The target is the polymerase nucleotidyl transferase domain-containing protein from Armatimonadetes bacterium CG07_land_8_20_14_0_80_59_28.

Target sequence: MTATEITTVAQRFRDALTENGISVSAIYLFGSHLNGVPHRGSDIDLCVVSKCLGDDDFEDMVIINQIGKKVAAEIEAFPVSEEESKAPLDPFIAHALSKGKRIL

Starting nanobody (VHH), numbered sequentially along the chain: QVQLQESGGGLEQAGDSLRLSCAASGLTSSTVIAGWFRQAPGKEREFVAYILLIVGITYYTNSVKGRFTISRDNAKNTVYLQMNSLKPEDTAVYYCARKEKYGGGTSPEEYAYWGQGTQVTVSS

Folding the sequences together gives this model.
Amino acid sequence: MTATEITTVAQRFRDALTENGISVSAIYLFGSHLNGVPHRGSDIDLCVVSKCLGDDDFEDMVIINQIGKKVAAEIEAFPVSEEESKAPLDPFIAHALSKGKRIL
Amino acid sequence: QVQLQESGGGLEQAGDSLRLSCAASGLTSSTVIAGWFRQAPGKEREFVAYILLIVGITYYTNSVKGRFTISRDNAKNTVYLQMNSLKPEDTAVYYCARKEKYGGGTSPEEYAYWGQGTQVTVSS
Repeated sequence: MTATEITTVAQRFRDALTENGISVSAIYLFGSHLNGVPHRGSDIDLCVVSKCLGDDDFEDMVIINQIGKKVAAEIEAFPVSEEESKAPLDPFIAHALSKGKRIL
Repeated sequence: QVQLQESGGGLEQAGDSLRLSCAASGLTSSTVIAGWFRQAPGKEREFVAYILLIVGITYYTNSVKGRFTISRDNAKNTVYLQMNSLKPEDTAVYYCARKEKYGGGTSPEEYAYWGQGTQVTVSS
């Protein structure tokens, strides 16, 4: 996928999340589509920053990824609270936000 | 405002099935999540299942996965809980609830609108 196609998919994902009552503060792209030449079947790794997320990371992972599947099968989404986006405690999230690119 | 009314509770034997209904009226389009909770005597109200009303995505507590199914009929503003393979541990008053935003969907205190409850009793 091109950078334009990834941004379009992320916009559709944000719209689907918003429709279901999940406001979106930011979306960060990381992983293979950021750091390399993407190929067909590569996951689109996204951190979704939201005021509505962070109470239970497992529940949030299940819900936002099921919404993401309805938009594009390649989406792999990771929930991030606004508080954690400003001061990450989870090393995976910290790495994804520091090495990732905010695309929304 | 949203008003909710549960129905379909009753006395069942272990292994039986029962379907609960929750009819909604009022400003129902303002709500995005519908849930079922239950309360056994002497216990706190606990989460059973919820559904995202627009897309139909569901979430369940572990003890009911594979046995219970939450569904909705948006044309009738009605949410259902199909309860199969009932166990005595499922005995409780079942409440439906709705909320306007995502987040905390397993926590009863996060739901704005509640029904009055319907009793389900499962004997061995």

All structures and binding outcomes here are predicted from models of the complex, and none is measured.

Thr106Lys changes a CDR3 residue of the binder that only grazes target Glu59. The design is predicted to bind worse than the starting one. The lysine forms a salt bridge with target Asp56, and binder Tyr59 gains contact with target Ile63, but binder Tyr50 leaves Ile63 and binder Ile57 leaves target Ile67 and Lys70. The charge pair probably does not repay the lost packing.

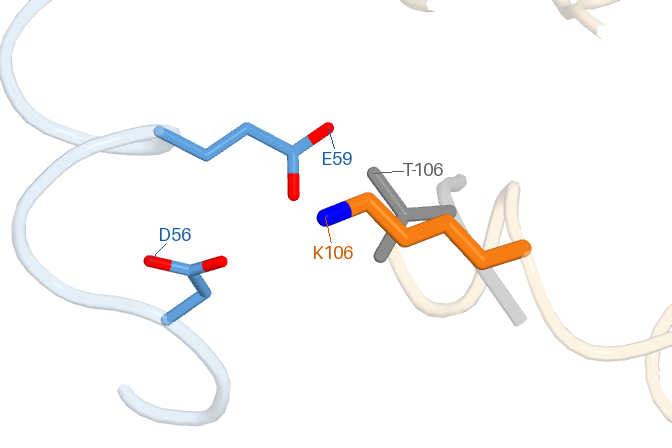
Thr106Lys near target Asp56 and Glu59, with the old side chain gray, the new one orange and target residues blue. Here and below, any dashes link polar atoms that lie close in one sampled model; a bond that most other predictions lack is treated as absent in the text.

Val55Asn replaces a CDR2 valine that rests against target Asn20 and Lys70. The predicted loss is large. The model finds no reliable binding pose, suggesting that this position needs a nonpolar surface, which can cover the hydrocarbon stem of Lys70 as an amide cannot.

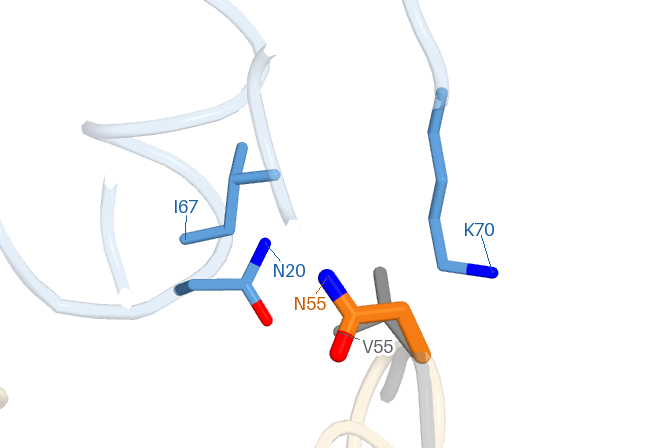
Val55Asn, overlaid on the earlier design's pose, with target Asn20, Ile67 and Lys70.

In CDR2, binder Tyr59 lies against target Glu59 and Val62, both helical residues. With Tyr59Asp, the design ranks far lower. No dependable complex emerges, plausibly because the mutation removes the ring's packing and puts a negative charge beside the target's glutamate.

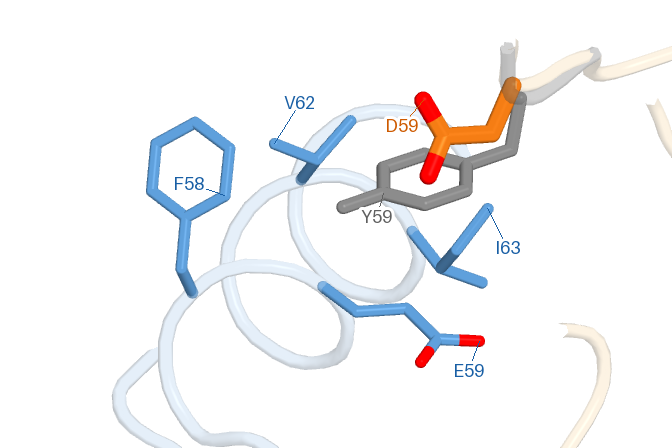
Tyr59Asp, overlaid on the earlier design's pose, with target Phe58, Glu59, Val62 and Ile63.

Tyr59Arg puts a positive charge in place of the same ring over target Glu59 and Val62. This design comes out behind in the prediction. Arginine forms salt bridges with target Asp56 and Glu59, and binder Ile54 and Ile57 pick up contacts. However, binder Tyr50 stops packing against target Glu59 and Ile63, and binder Leu52 loses target Asn20. Complementary charge appears to be worth less here than the fit that tyrosine supports.

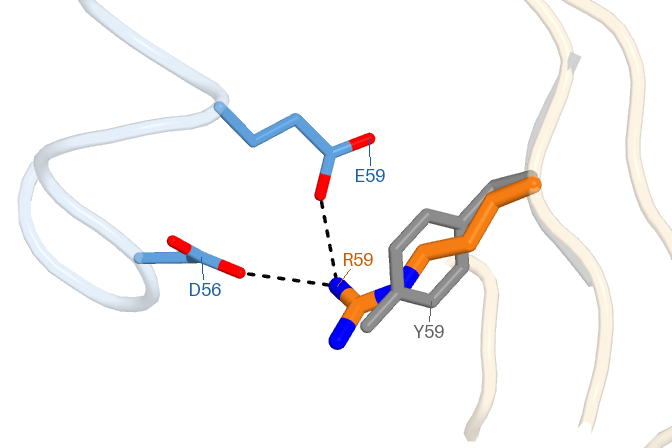
Tyr59Arg with target Asp56 and Glu59, the earlier binder overlaid on the new pose.

Ile54Asn alters a CDR2 residue that packs against target Glu19. The design is predicted to bind better and becomes the best design so far. Asparagine hydrogen bonds to the backbone of Glu19. This polar patch may accommodate a compact side chain more readily than the larger isoleucine, with the hydrogen bond as a possible added benefit.

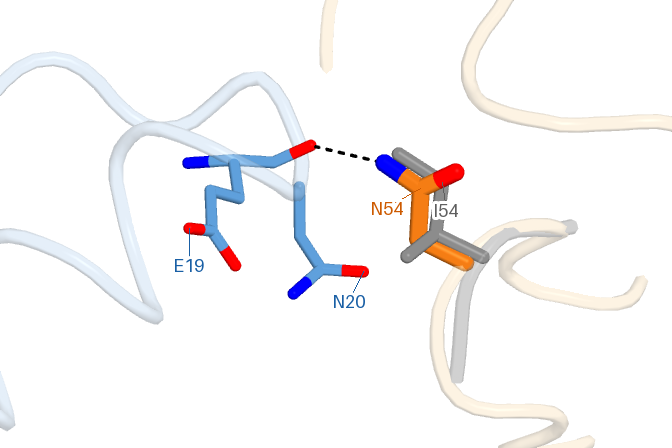
Ile54Asn beside target Glu19 and Asn20.

On this new background, Ile57Glu targets a CDR2 residue that lies across Gln66, Ile67 and Lys70 of a target helix. By the model, the design is much less likely to bind. It has no well-defined pose. Although glutamate could in principle pair with Lys70, the site probably needs hydrophobic cover, and burying a charge against Ile67 would be costly.

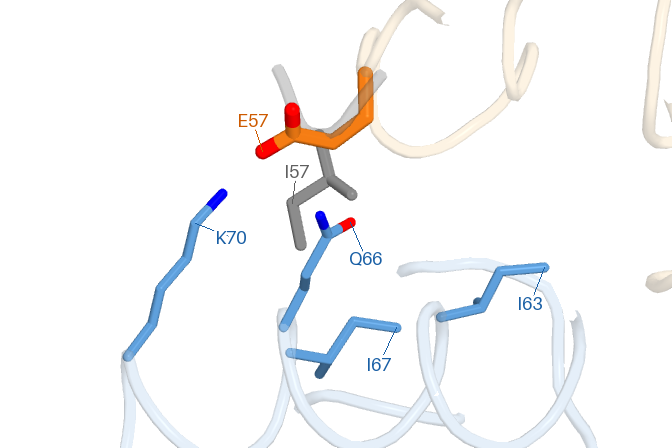
Ile57Glu with target Ile63, Gln66, Ile67 and Lys70.

Ser107Arg lengthens a CDR3 residue that has no consistent contact with the target. The result is a predicted gain, and the mutation joins Ile54Asn in the best design so far. Arginine reaches Asp55 in a target loop and forms a salt bridge. The likely advantage is that this charge pair is added without displacing existing packing.

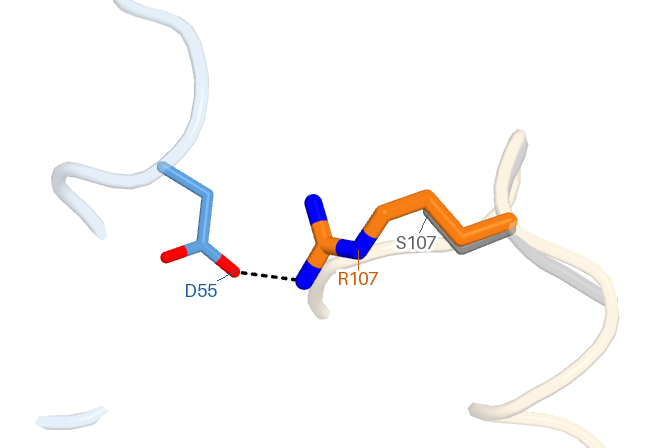
Ser107Arg with target Asp55.

Gly103Tyr adds a ring where CDR3 passes lightly over target Cys52 and Asp55. The design ranks far below the best design so far. The model cannot place the binder with confidence. There may be no room for a large side chain, or the loop may need a backbone shape that glycine adopts most easily.

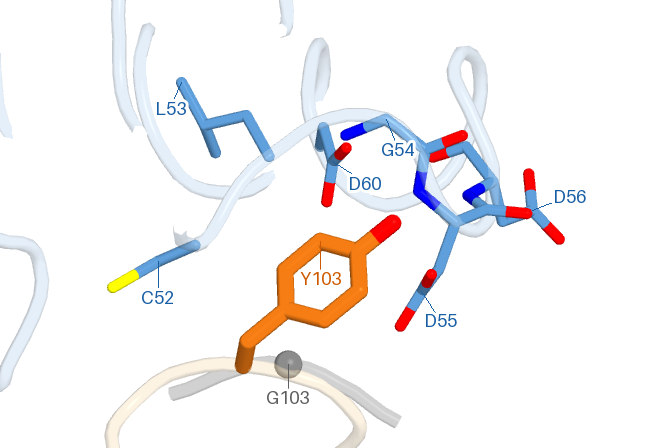
Gly103Tyr, overlaid on the earlier design's pose, with target Cys52, Leu53, Gly54, Asp55, Asp56 and Asp60.

Binder Leu52, in CDR2, packs against target Asn20, Ile63 and Ile67. Leu52Phe is predicted to bind worse. Phenylalanine keeps Asn20 and Ile63 but loses Ile67, so the flat ring seems to match this space between helices less well than branched leucine does.

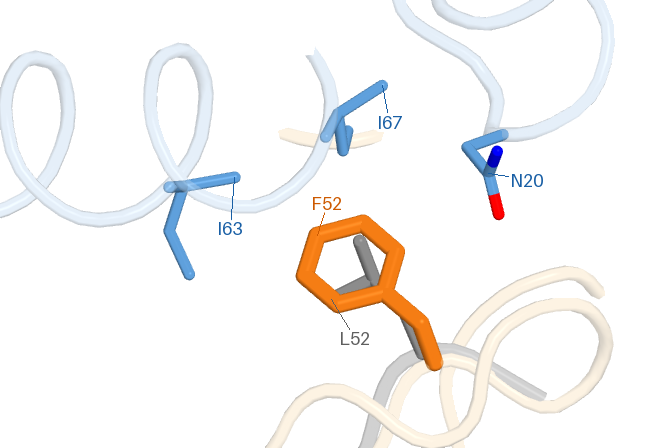
Leu52Phe with target Asn20, Ile63 and Ile67.

Gly105Lys places a long cationic side chain where CDR3 just brushes target Glu59. The design falls far behind in the prediction. Lysine makes a salt bridge with Glu59 and packs against it and target Ile63, which binder Ile57 now also touches. Meanwhile, binder Leu52 loses target Asn20 and Ile67, and Ile57 also loses Ile67. Accommodating the long side chain apparently pulls CDR2 away from its seat.

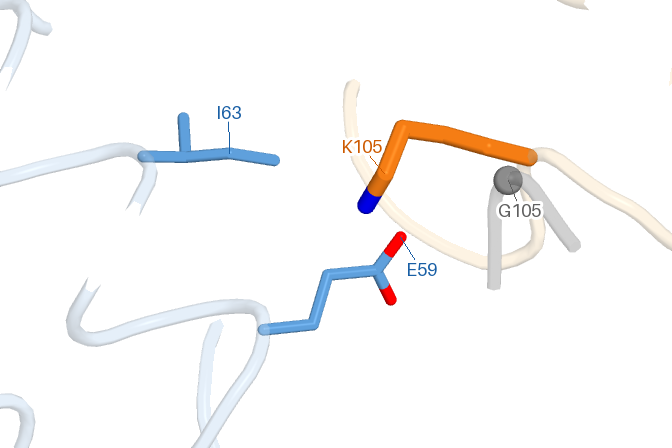
Gly105Lys with target Glu59 and Ile63.

Tyr59Glu returns to the binder tyrosine that covers target Glu59 and Val62. A large loss is predicted. As with aspartate, no credible pose is found. The longer acid presumably has the same drawbacks of lost ring packing and repulsion from the target's glutamate.

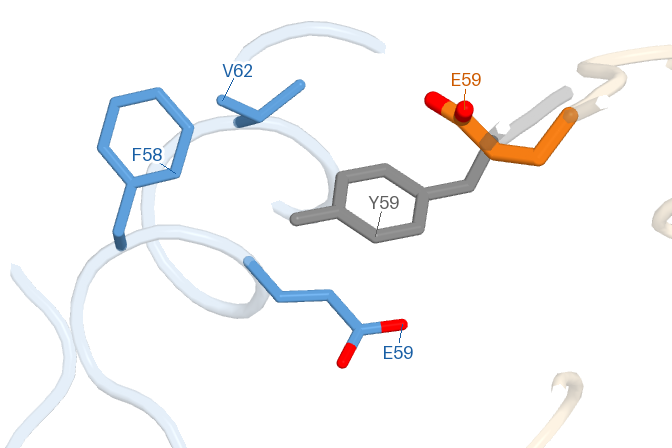
Tyr59Glu with target Phe58, Glu59 and Val62.

Gly103Arg offers a positive charge at the binder glycine that skims target Cys52 and Asp55. The design is predicted to bind much worse. The model settles on no pose despite the nearby acid. Since tyrosine has the same effect, space or backbone shape probably matters more here than charge.

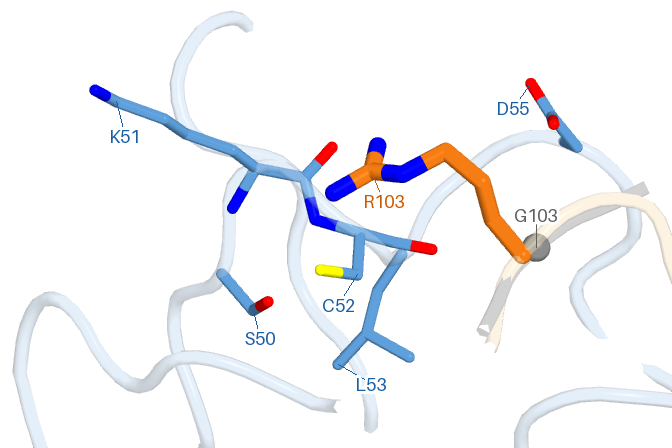
Gly103Arg, overlaid on the earlier design's pose, with target Ser50, Lys51, Cys52, Leu53 and Asp55.

Tyr102Leu changes a well-engaged CDR3 residue. The tyrosine makes a backbone-to-backbone hydrogen bond with target Gly21, packs against target Ile22, Leu53, Asp60 and Ile63, and hydrogen bonds to Asp60. The design ranks far lower. Its placement becomes uncertain, suggesting that hydrophobic bulk alone cannot replace a flat ring able to donate a hydrogen bond.

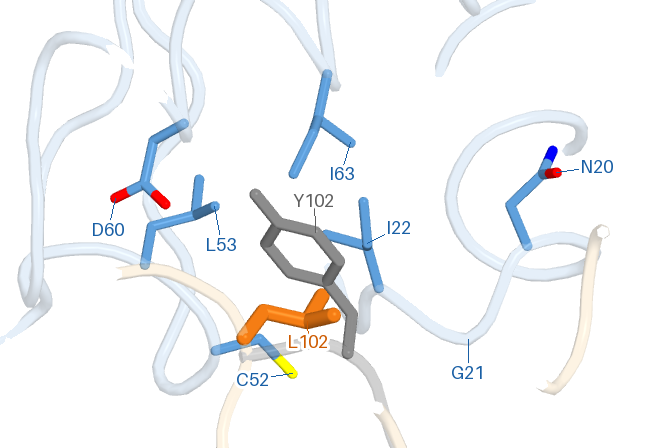
Tyr102Leu with target Asn20, Gly21, Ile22, Cys52, Leu53, Asp60 and Ile63.

Gly105Thr introduces a small, branched side chain at the binder glycine that lightly touches target Glu59. The design comes out ahead in the prediction, and the mutation is carried forward with Ile54Asn/Ser107Arg. Threonine still only grazes Glu59, while binder Val32 loses contact with target Gly21 and binder Leu52 with target Ile63. These contacts do not explain the gain. Threonine may stiffen CDR3 without demanding the room that lysine needs.

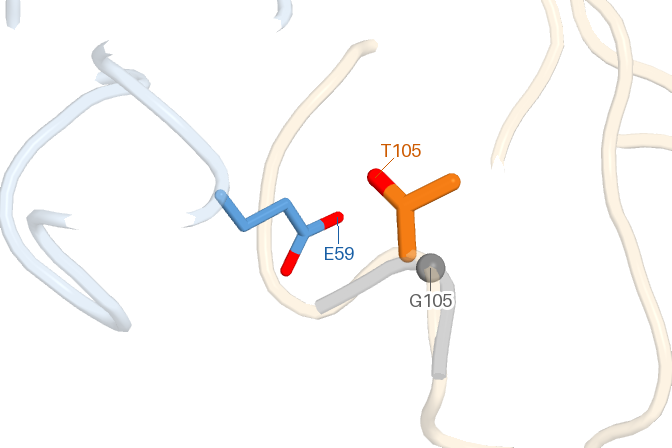
Gly105Thr beside target Glu59.

Asn54Val replaces the binder asparagine that hydrogen bonds to the backbone of target Glu19. Predicted binding is essentially unchanged, and asparagine is retained. Valine makes only glancing contact with target Glu19 and Asn20. The hydrogen bond therefore seems dispensable, and the earlier gain may owe as much to trimming the isoleucine.

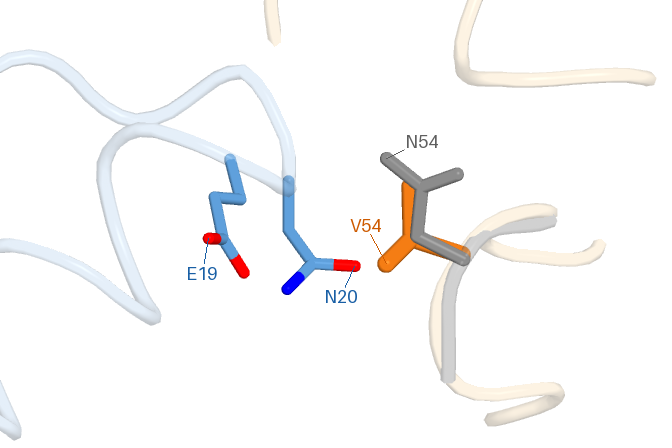
Asn54Val beside target Glu19 and Asn20.

Tyr102His swaps the ring of the binder residue that bonds to target Gly21 and Asp60 and now packs against target Ile22, Cys52, Leu53 and Ile63. The design ranks about level with the best design so far, which keeps its tyrosine. Histidine preserves the hydrogen bonds and the Ile22 contact, trading the other packing for target Glu59, while binder Lys101 gains contact with Gly21. Set beside leucine, this points to a hydrogen-bonding ring as the important feature.

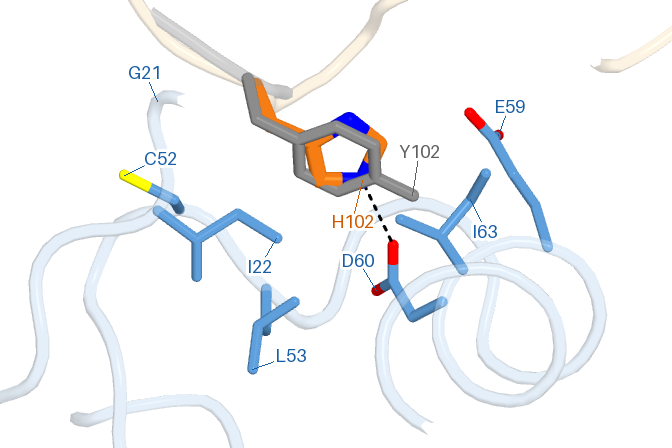
Tyr102His with target Gly21, Ile22, Cys52, Leu53, Glu59, Asp60 and Ile63.

Leu52Met straightens the binder side chain that at this stage touches target Asn20 and Ile67. The design is less likely to bind, by the model. Methionine keeps those contacts and adds target Ile63, so the contacts alone do not account for the loss. Its flexibility may be a cost, and, as with phenylalanine, leucine's shape appears to fit better.

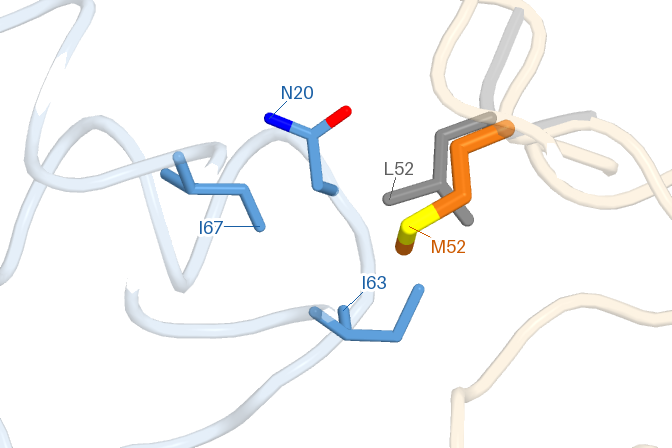
Leu52Met with target Asn20, Ile63 and Ile67.

The best design overall is Ile54Asn/Gly105Thr/Ser107Arg. It has a confidently modeled interface and is predicted to bind far better than the starting nanobody.

Its sequence is: QVQLQESGGGLEQAGDSLRLSCAASGLTSSTVIAGWFRQAPGKEREFVAYILLNVGITYYTNSVKGRFTISRDNAKNTVYLQMNSLKPEDTAVYYCARKEKYGGTTRPEEYAYWGQGTQVTVSS

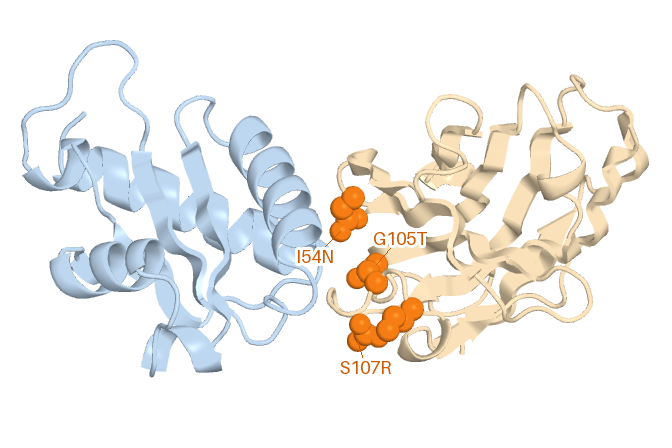
The whole final complex, with the target pale blue, the binder pale orange and the side chains that differ from the start as orange spheres.

Against this target, the predictions favor a binder whose CDR2 covers the helical surface formed by target Asn20, Ile67 and Lys70 with aliphatic side chains: leucine at binder position 52, valine at 55 and isoleucine at 57. Binder Tyr59 is preferred over target Glu59. Binder Tyr50 also meets Glu59 and Ile63, and binder Val32 meets Asn20, although neither is varied here. In CDR3, position 102 calls for a ring that hydrogen bonds to target Asp60, either tyrosine or histidine, with its backbone paired to target Gly21. Glycine is favored at binder position 103, threonine at 105, and a compact residue such as asparagine or valine at 54.

Positive charge is predicted to help at binder position 107, where arginine reaches target Asp55 and leaves the packing intact. At binder positions 59, 105 and 106, new salt bridges come with lost CDR2 packing and lower rankings. The predictions also disfavor acids at binder positions 57 and 59, asparagine at 55, large side chains at 103, leucine at 102, and phenylalanine or methionine at 52.